Target, a bacterial cyclase: MNRTIIVARIQPDAERAVANVFAASDATSLPRDLGVRHRALYSLQDIYLHVIDFDEDPGVAMRKAVKLPGFRQISEELKPFIKPYDEQRWRTPQDAVANQFYRWSATER

Starting minibinder: SNKLMYFLYVLMMVNVKNLPLEEVVKVVRESVPDSVDDKDVYDVAKDAYKDFKKGDKMKFAEKIVDFVDEN

Computed backbone of the complex, before any changes:
């Protein structure tokens, strides 16, 4: 299970609208097609945290998903709400991905 | 490697207006074997980048994925 945390900026009072975008999409087959097992959205003021748990091989799922209309739909619907946290520091999408620097679990895997 | 997958996923989930071409070239280079010619890497990155600038993130992603799958 691979956890990714995307850090971005969310527009004021947009939490319900963003949650509705993902609720509609997550009710389809798209999470399975993308290899997503778990999703949680957090905000702190204008800071947006998107937590995603991927299957062990999300690259295969992503190769299929780029041809799926549901993937385009999410991207379009999020445009007014989710922006880079610091557009002057951003050079690449990986700049939005949080760096895990510690991990602990009570249950061995 | 899942680096390309995360690159494309973030690009779809966040409204990025500015993405340097050099970063596209870099992620493509890192996603194919070293034996793939640097010119072929640059050419596909530049071609896909035209679609990104037009706002077609899906076509951008599709072109890159197709190139990576061929190599």
């Amino acid at each position: 299970m691979n956890r990714t945390i995307i850090v971005a900026r969310i527009q004021p009072d947009a939490e319900r609208a963003v949650a509705n975008v993902f609720a509609a999409s997550d009710a389809t087959s798209l999470p399975r097609d993308l290899g997503v097992r778990h999703r949680a959205l957090y905000s702190l003021q204008d800071i947006y945290l998107h937590v995603i748990d991927f299957d062990e091989d999300p690259g295969v799922a992503m190769r299929k998903a780029v041809k799926l209309p549901g993937f385009r739909q999410i991207s379009e619907e999020l445009k007014p709400f989710i922006k880079p946290y610091d557009e002057q520091r951003w050079r690449t999408p990986q700049d939005a991905v949080a760096n895990q620097f510690y991990r602990w679990s009570a249950t061995e895997r | 490697s899942n680096k390309l997958m995360y690159f494309l996923y973030v690009l779809m989930m966040v409204n990025v207006k500015n993405l340097p071409l050099e970063e596209v070239v870099k992620v493509v280079r890192e996603s194919v074997p070293d034996s793939v010619d640097d010119k072929d890497v640059y050419d596909v990155a530049k071609d896909a980048y035209k679609d990104f600038k037009k706002g077609d993130k899906m076509k951008f992603a599709e072109k890159i994925v197709d190139f990576v799958d061929e190599n």

All structures and binding outcomes described here were computed, and none was measured.

## Candidate 1

Y6R came out level with the starting design in the prediction. In the binder's first helix, Tyr6 had rested against target Thr4 and Phe54. Arginine gave up Phe54 but hydrogen-bonded to target Asn2 and Thr4, apparently an even trade. The starting design remained the parent.

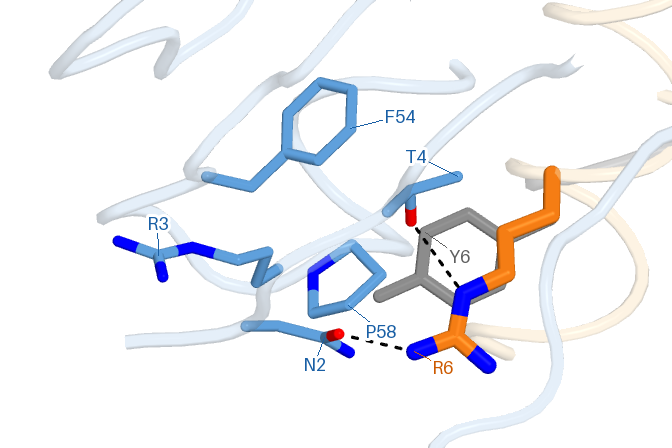
Y6R near target Asn2, Thr4 and Phe54, with the old side chain gray, the new one orange and target residues blue. Only one of the repeated predictions is pictured each time, with dashes for its possible hydrogen bonds; a bond that most other predictions lack is treated as absent in the text.

## Candidate 2

M12W was predicted to bind worse than the parent and was dropped. Tryptophan kept this first-helix position against target Phe71 and Ser75, but binder Met58 lost Phe71 and binder Asp56 lost its salt bridge to target Arg72. The large indole may have crowded its neighbors.

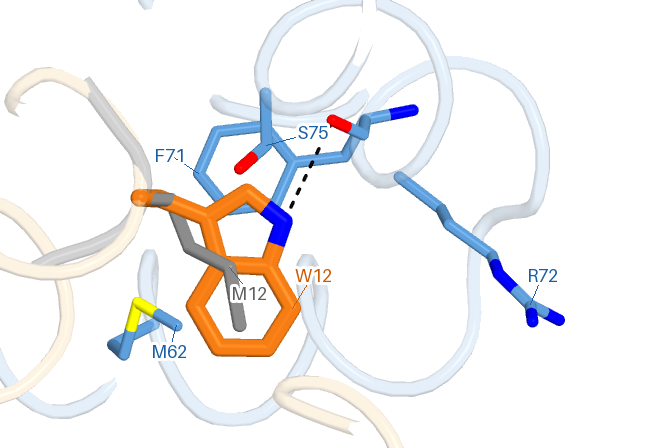
M12W with target Phe71, Arg72 and Ser75.

## Candidate 3

M5Y left predicted binding about the same, so the parent stood. Tyrosine stayed against target Gly59 and Met62 but left Phe54 and Pro58. Its new hydrogen bond to target Arg63 may have offset the lost nonpolar contact.

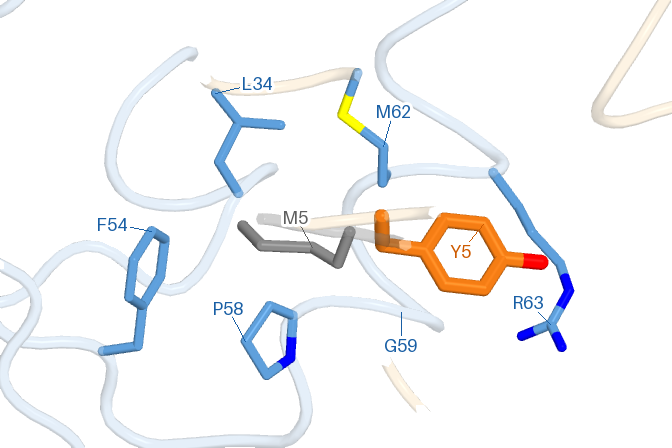
M5Y among target Phe54, Pro58, Gly59, Met62 and Arg63.

## Candidate 4

Y9F/V14I/E23S tied with the parent in the prediction and was not kept. Binder Phe9 retained target Ile6, Ile52 and Phe71, losing Phe54 and a hydrogen bond to Arg39. In the following loop, binder Ile14 kept valine's partners and added target Ile6. Ser23, in the binder's second helix, exchanged contact with target Thr92 for a hydrogen bond to the Arg91 backbone.

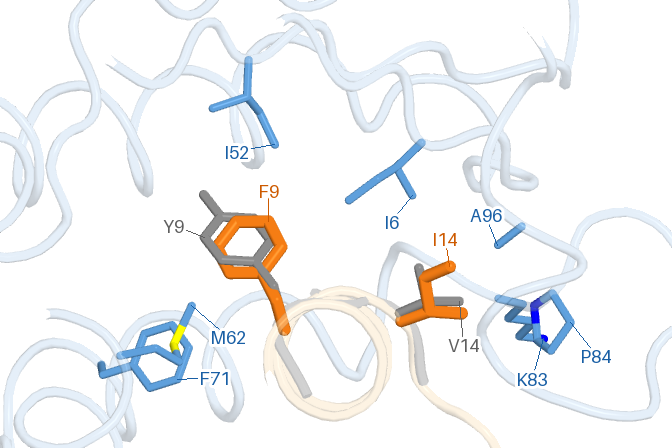
Y9F/V14I with target Ile6, Ile52, Phe71, Lys83 and Pro84.

## Candidate 5

Y6R/N15D/K57R came out ahead in the prediction and became the parent. In the binder's loop, Asp15 preserved a backbone hydrogen bond to target Ile82 and added a salt bridge to Lys83. Binder Arg6 lay against target Val97, while Arg57, in the binder's fourth helix, sat near the like-charged target Lys79. The new salt bridge was a plausible source of the gain, though N15D was never tried alone.

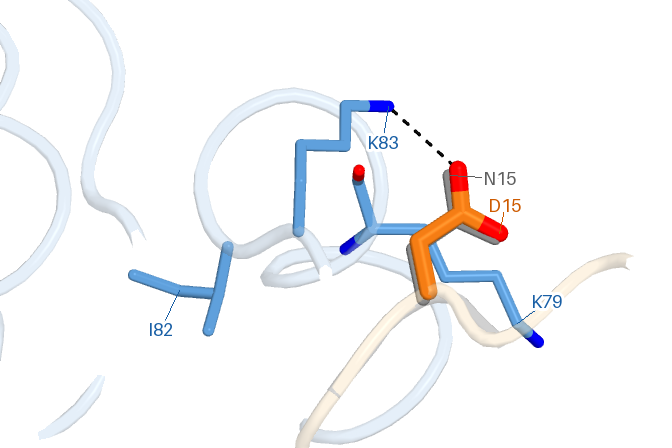
N15D beside target Lys79, Ile82 and Lys83.

## Candidate 6

E22S/A61Y/E62D fell far behind the parent in the prediction and was discarded. Binder Ser22 lost the salt bridge to target Arg91, and binder Tyr61 found no stable partner. The shorter acid at binder position 62 left target Val66 and Lys67 to pair with Arg72. The binder's first helix also lost contacts with target Pro58 and Met62, so the cost may have been spread widely.

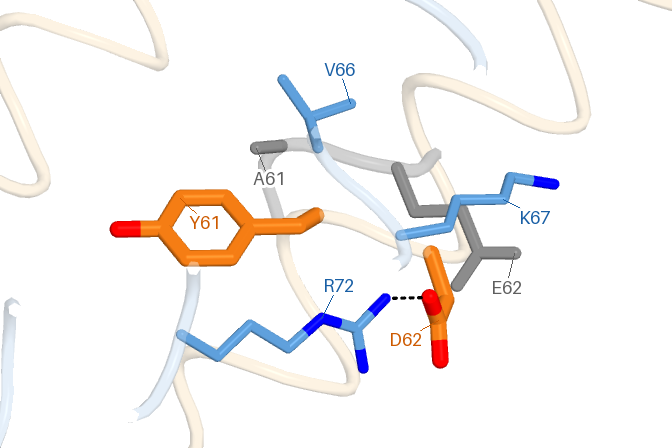
A61Y/E62D with target Val66, Lys67 and Arg72.

## Candidate 7

With M5I/M12F/V16G, the design was predicted to bind worse, and the parent stayed. Binder Ile5 traded target Pro58 for Arg63, binder Phe12 added target Arg72, and glycine at binder position 16 nearly abandoned target Trp90. An aromatic ring at position 12 again accompanied a setback, but losing the valine could equally have been responsible.

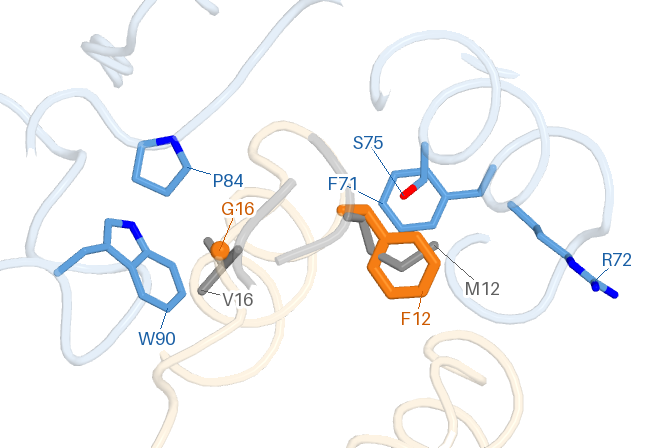
M12F/V16G with target Phe71, Arg72, Ser75 and Trp90.

## Candidate 8

K3Y/M5V/V14W was predicted to bind much worse than the parent and was set aside. Binder Val14 had nestled among target Ala8, Ile82, Lys83 and Pro84. Tryptophan kept only Pro84 and reached toward target Trp90 and Ala96, suggesting it was too large for that site. Binder Tyr3 also lost a backbone hydrogen bond to target Gln94, while binder Val5 gained target Phe54.

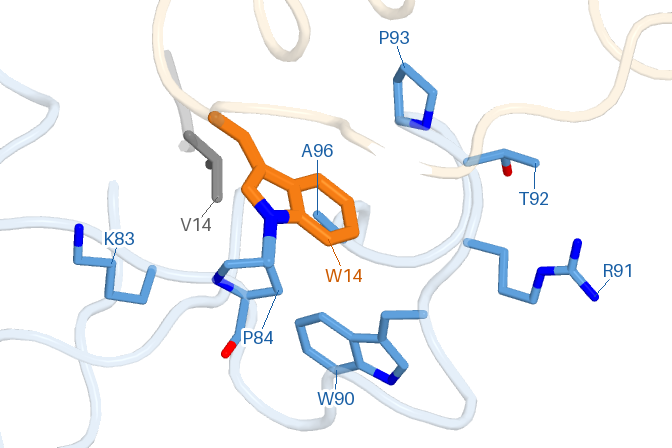
V14W with target Lys83, Pro84, Trp90 and Ala96.

## Candidate 9

F7E/E23Q/E62Y came out behind the parent in the prediction and was not adopted. Binder Glu7 still met target Pro93 and Gln94, but placed a charge where a nonpolar ring had been. Salt bridges disappeared between binder positions 22 and 23 and target Arg91, and between binder positions 62 and 66 and target Lys67. Either change could have hurt.

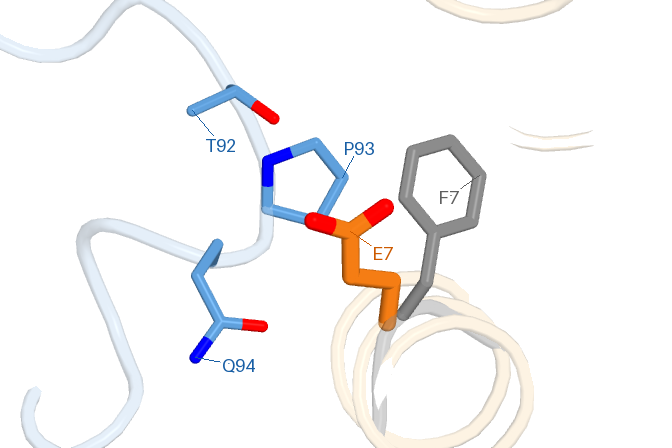
F7E beside target Thr92, Pro93 and Gln94.

## Candidate 10

For R6K/D15E/D69E, predicted binding was worse, leaving the parent in place. Every charge was conserved, yet binder Glu15 lost both the salt bridge to target Lys83 and the backbone bond to Ile82, and binder Lys6 left target Val97. Binder Glu69 still paired with target Arg63. Side-chain length and shape therefore seemed to matter at position 6, 15 or both.

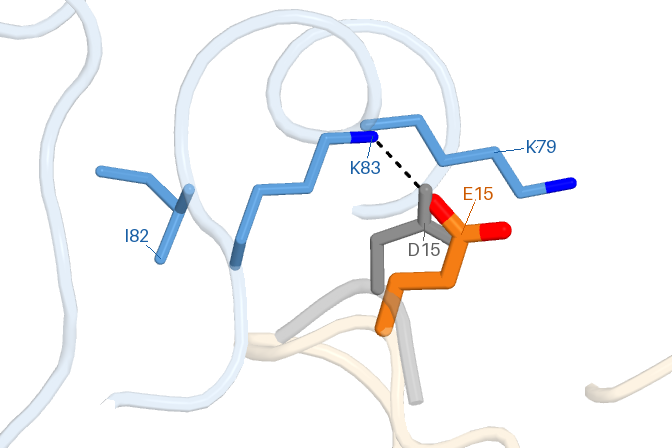
D15E beside target Lys79, Ile82 and Lys83.

## Candidate 11

N2L/L11I/E23D made little difference to the prediction and was not carried forward. Binder Leu2 and Ile11 kept their respective target partners, Pro58 and Pro93. Binder Asp23 only grazed target Arg91, and binder Glu22 lost its salt bridge there too, suggesting those charge pairs were dispensable.

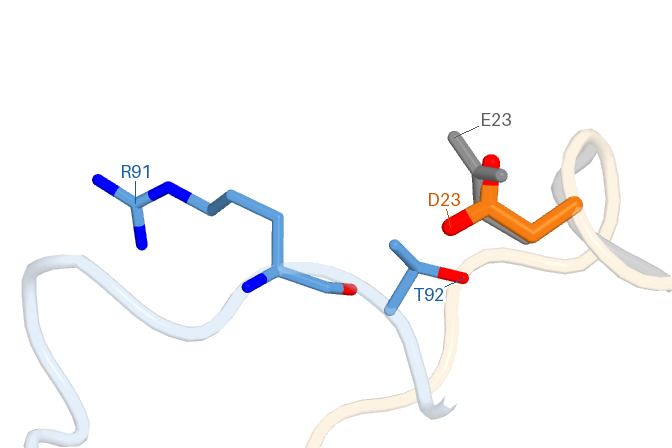
E23D near target Arg91 and Thr92.

## Candidate 12

Y9M was predicted to bind better and became the new parent. Methionine kept target Ile6, Phe54 and Met62 while releasing Ile52 and Phe71, and binder Met13 reached target His50. The contacts alone did not explain the gain, though a flexible side chain may have let the helix settle better than either aromatic ring had.

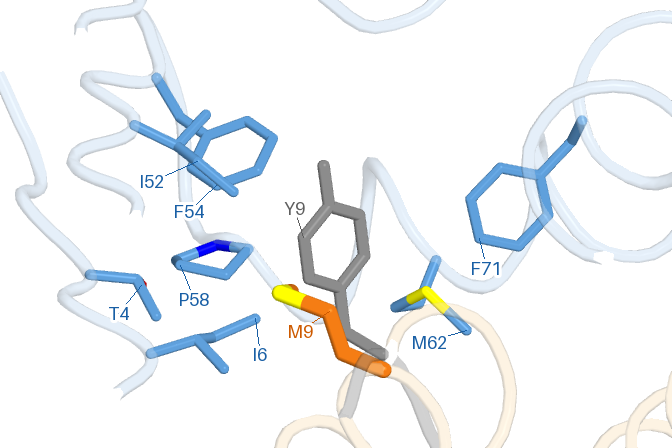
Y9M among target Ile6, Ile52, Phe54, Met62 and Phe71.

## Candidate 13

M12I/V14P/D15Y landed far behind the parent in the prediction and was rejected. The binder could not be placed reliably, so its new contacts were unknown. In the parent, this stretch made backbone hydrogen bonds to target Ser75, Lys79 and Ile82. Proline may have distorted it, and tyrosine removed the charge that paired with target Lys83.

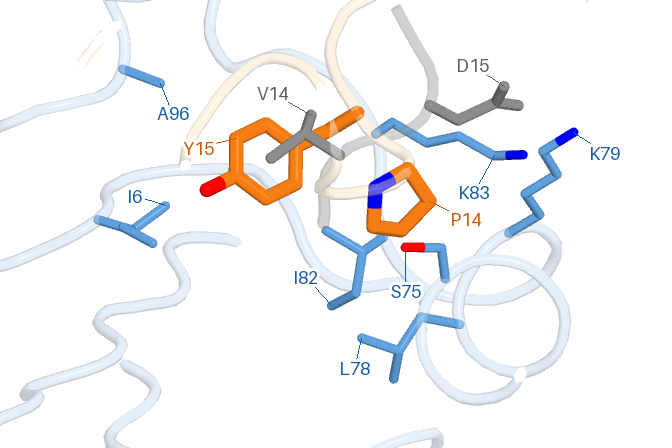
V14P/D15Y with target Lys79, Ile82 and Lys83.

## Candidate 14

V14G/M58T/F60L gave much worse predicted binding, and the parent was retained. Binder Gly14 only brushed target Ile82, vacating the site valine had filled. In the binder's fourth helix, Thr58 kept target Arg72 but lost Val66, Lys67, Leu68 and Phe71. Binder position 60 had no lasting target contact before or after, so lost packing at the other two positions was the likelier cause.

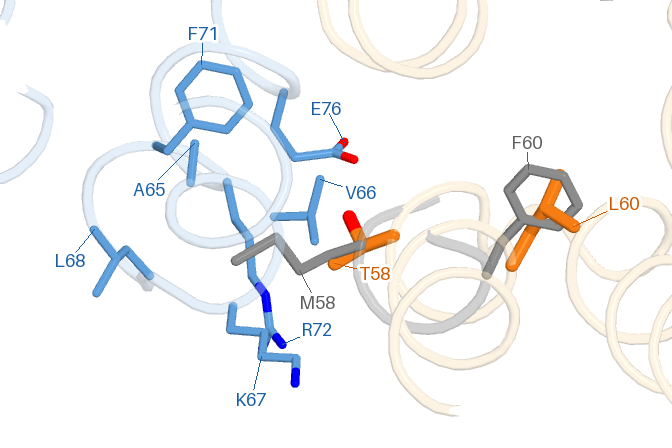
M58T/F60L with target Val66, Lys67, Leu68, Phe71 and Arg72.

## Candidate 15

V10T/M12G/F60L moved ahead in the prediction and took over as parent. Binder Thr10 left target Trp90 and Pro93 for Gln94 and Asp95, and hydrogen-bonded to the Ala96 backbone. Binder Gly12 gave up target Phe71 but kept its backbone bond to Ser75, while binder Leu60 stayed off the interface. Binder Arg6 now formed a salt bridge with target Asp95. Less bulk and an added hydroxyl may together have seated the helix against this target loop, but neither mutation was isolated.

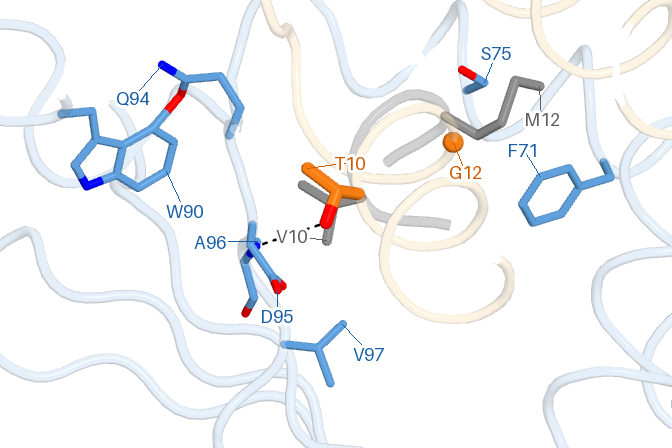
V10T/M12G with target Phe71, Ser75, Gln94, Asp95 and Ala96.

## Candidate 16

R6Y/E23M/D66Y trailed the parent in the prediction and was dropped. Binder Tyr6 lost arginine's salt bridge to target Asp95 and its hydrogen bonds to the Val97 and Ala98 backbone. Binder Tyr66 still touched target Lys67 but could not pair with its charge, and binder Thr10 lost its bond to target Ala96. Binder Met23 added target Thr92, apparently too little to compensate.

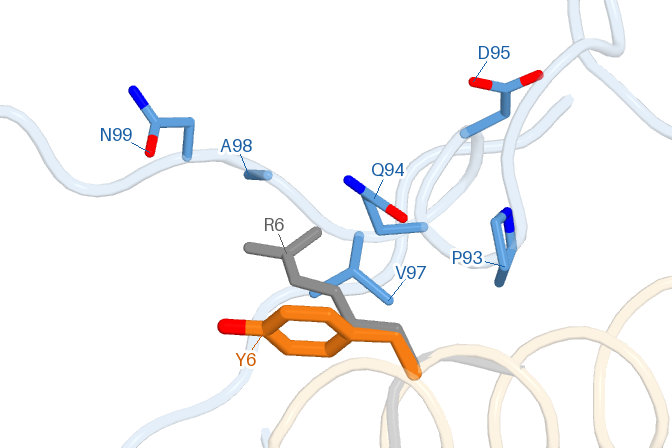
R6Y with target Gln94, Asp95, Val97 and Ala98.

## What the predictions favored

Candidate 15 was the best design, predicted to bind far better than the start, with a confidently modelled interface. It carried Y6R/Y9M/V10T/M12G/N15D/K57R/F60L.

Final sequence: SNKLMRFLMTLGMVDVKNLPLEEVVKVVRESVPDSVDDKDVYDVAKDAYKDFKKGDRMKLAEKIVDFVDEN

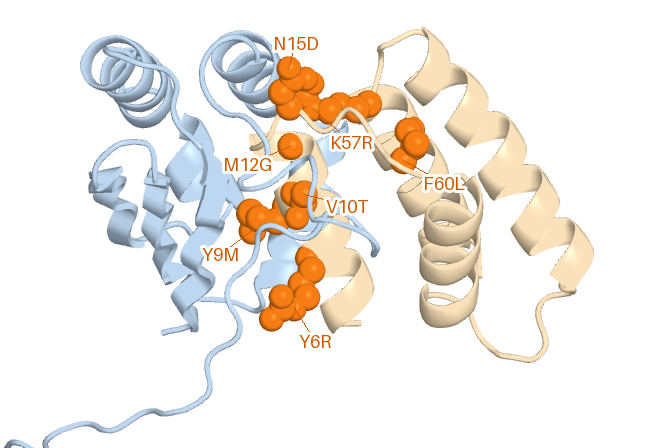
The final complex, with the target pale blue, the binder pale orange and side chains that differ from the start as orange spheres.

The predictions favored flexible nonpolar side chains on the binder's first helix, with Met9 and Met13 covering target Ile6, Phe22, Phe54, Met62 and Phe71. Beside them, binder Arg6 and Thr10 supplied a positive charge and hydrogen bonds to the target loop from Asp95 to Ala98. Glycine sufficed at binder position 12. The binder's following loop did best with valine or isoleucine at 14, and with aspartate at 15 facing target Lys83.

On the binder's fourth helix, the favored design kept nonpolar Met58 against target Phe71 and Val65 against target Val66. Binder Asp56, Asp66 and Asp69 answered the positive charges of target Arg72, Lys67 and Arg63.

The predictions disfavored aromatic rings at binder position 12; tryptophan, proline or glycine at 14; glutamate or tyrosine at 15; threonine at 58; and the loss of salt bridges to target Lys67. Most of these preferences were inferred from combined mutations. Only the gain from Y9M and the setback from M12W could be traced to a single change.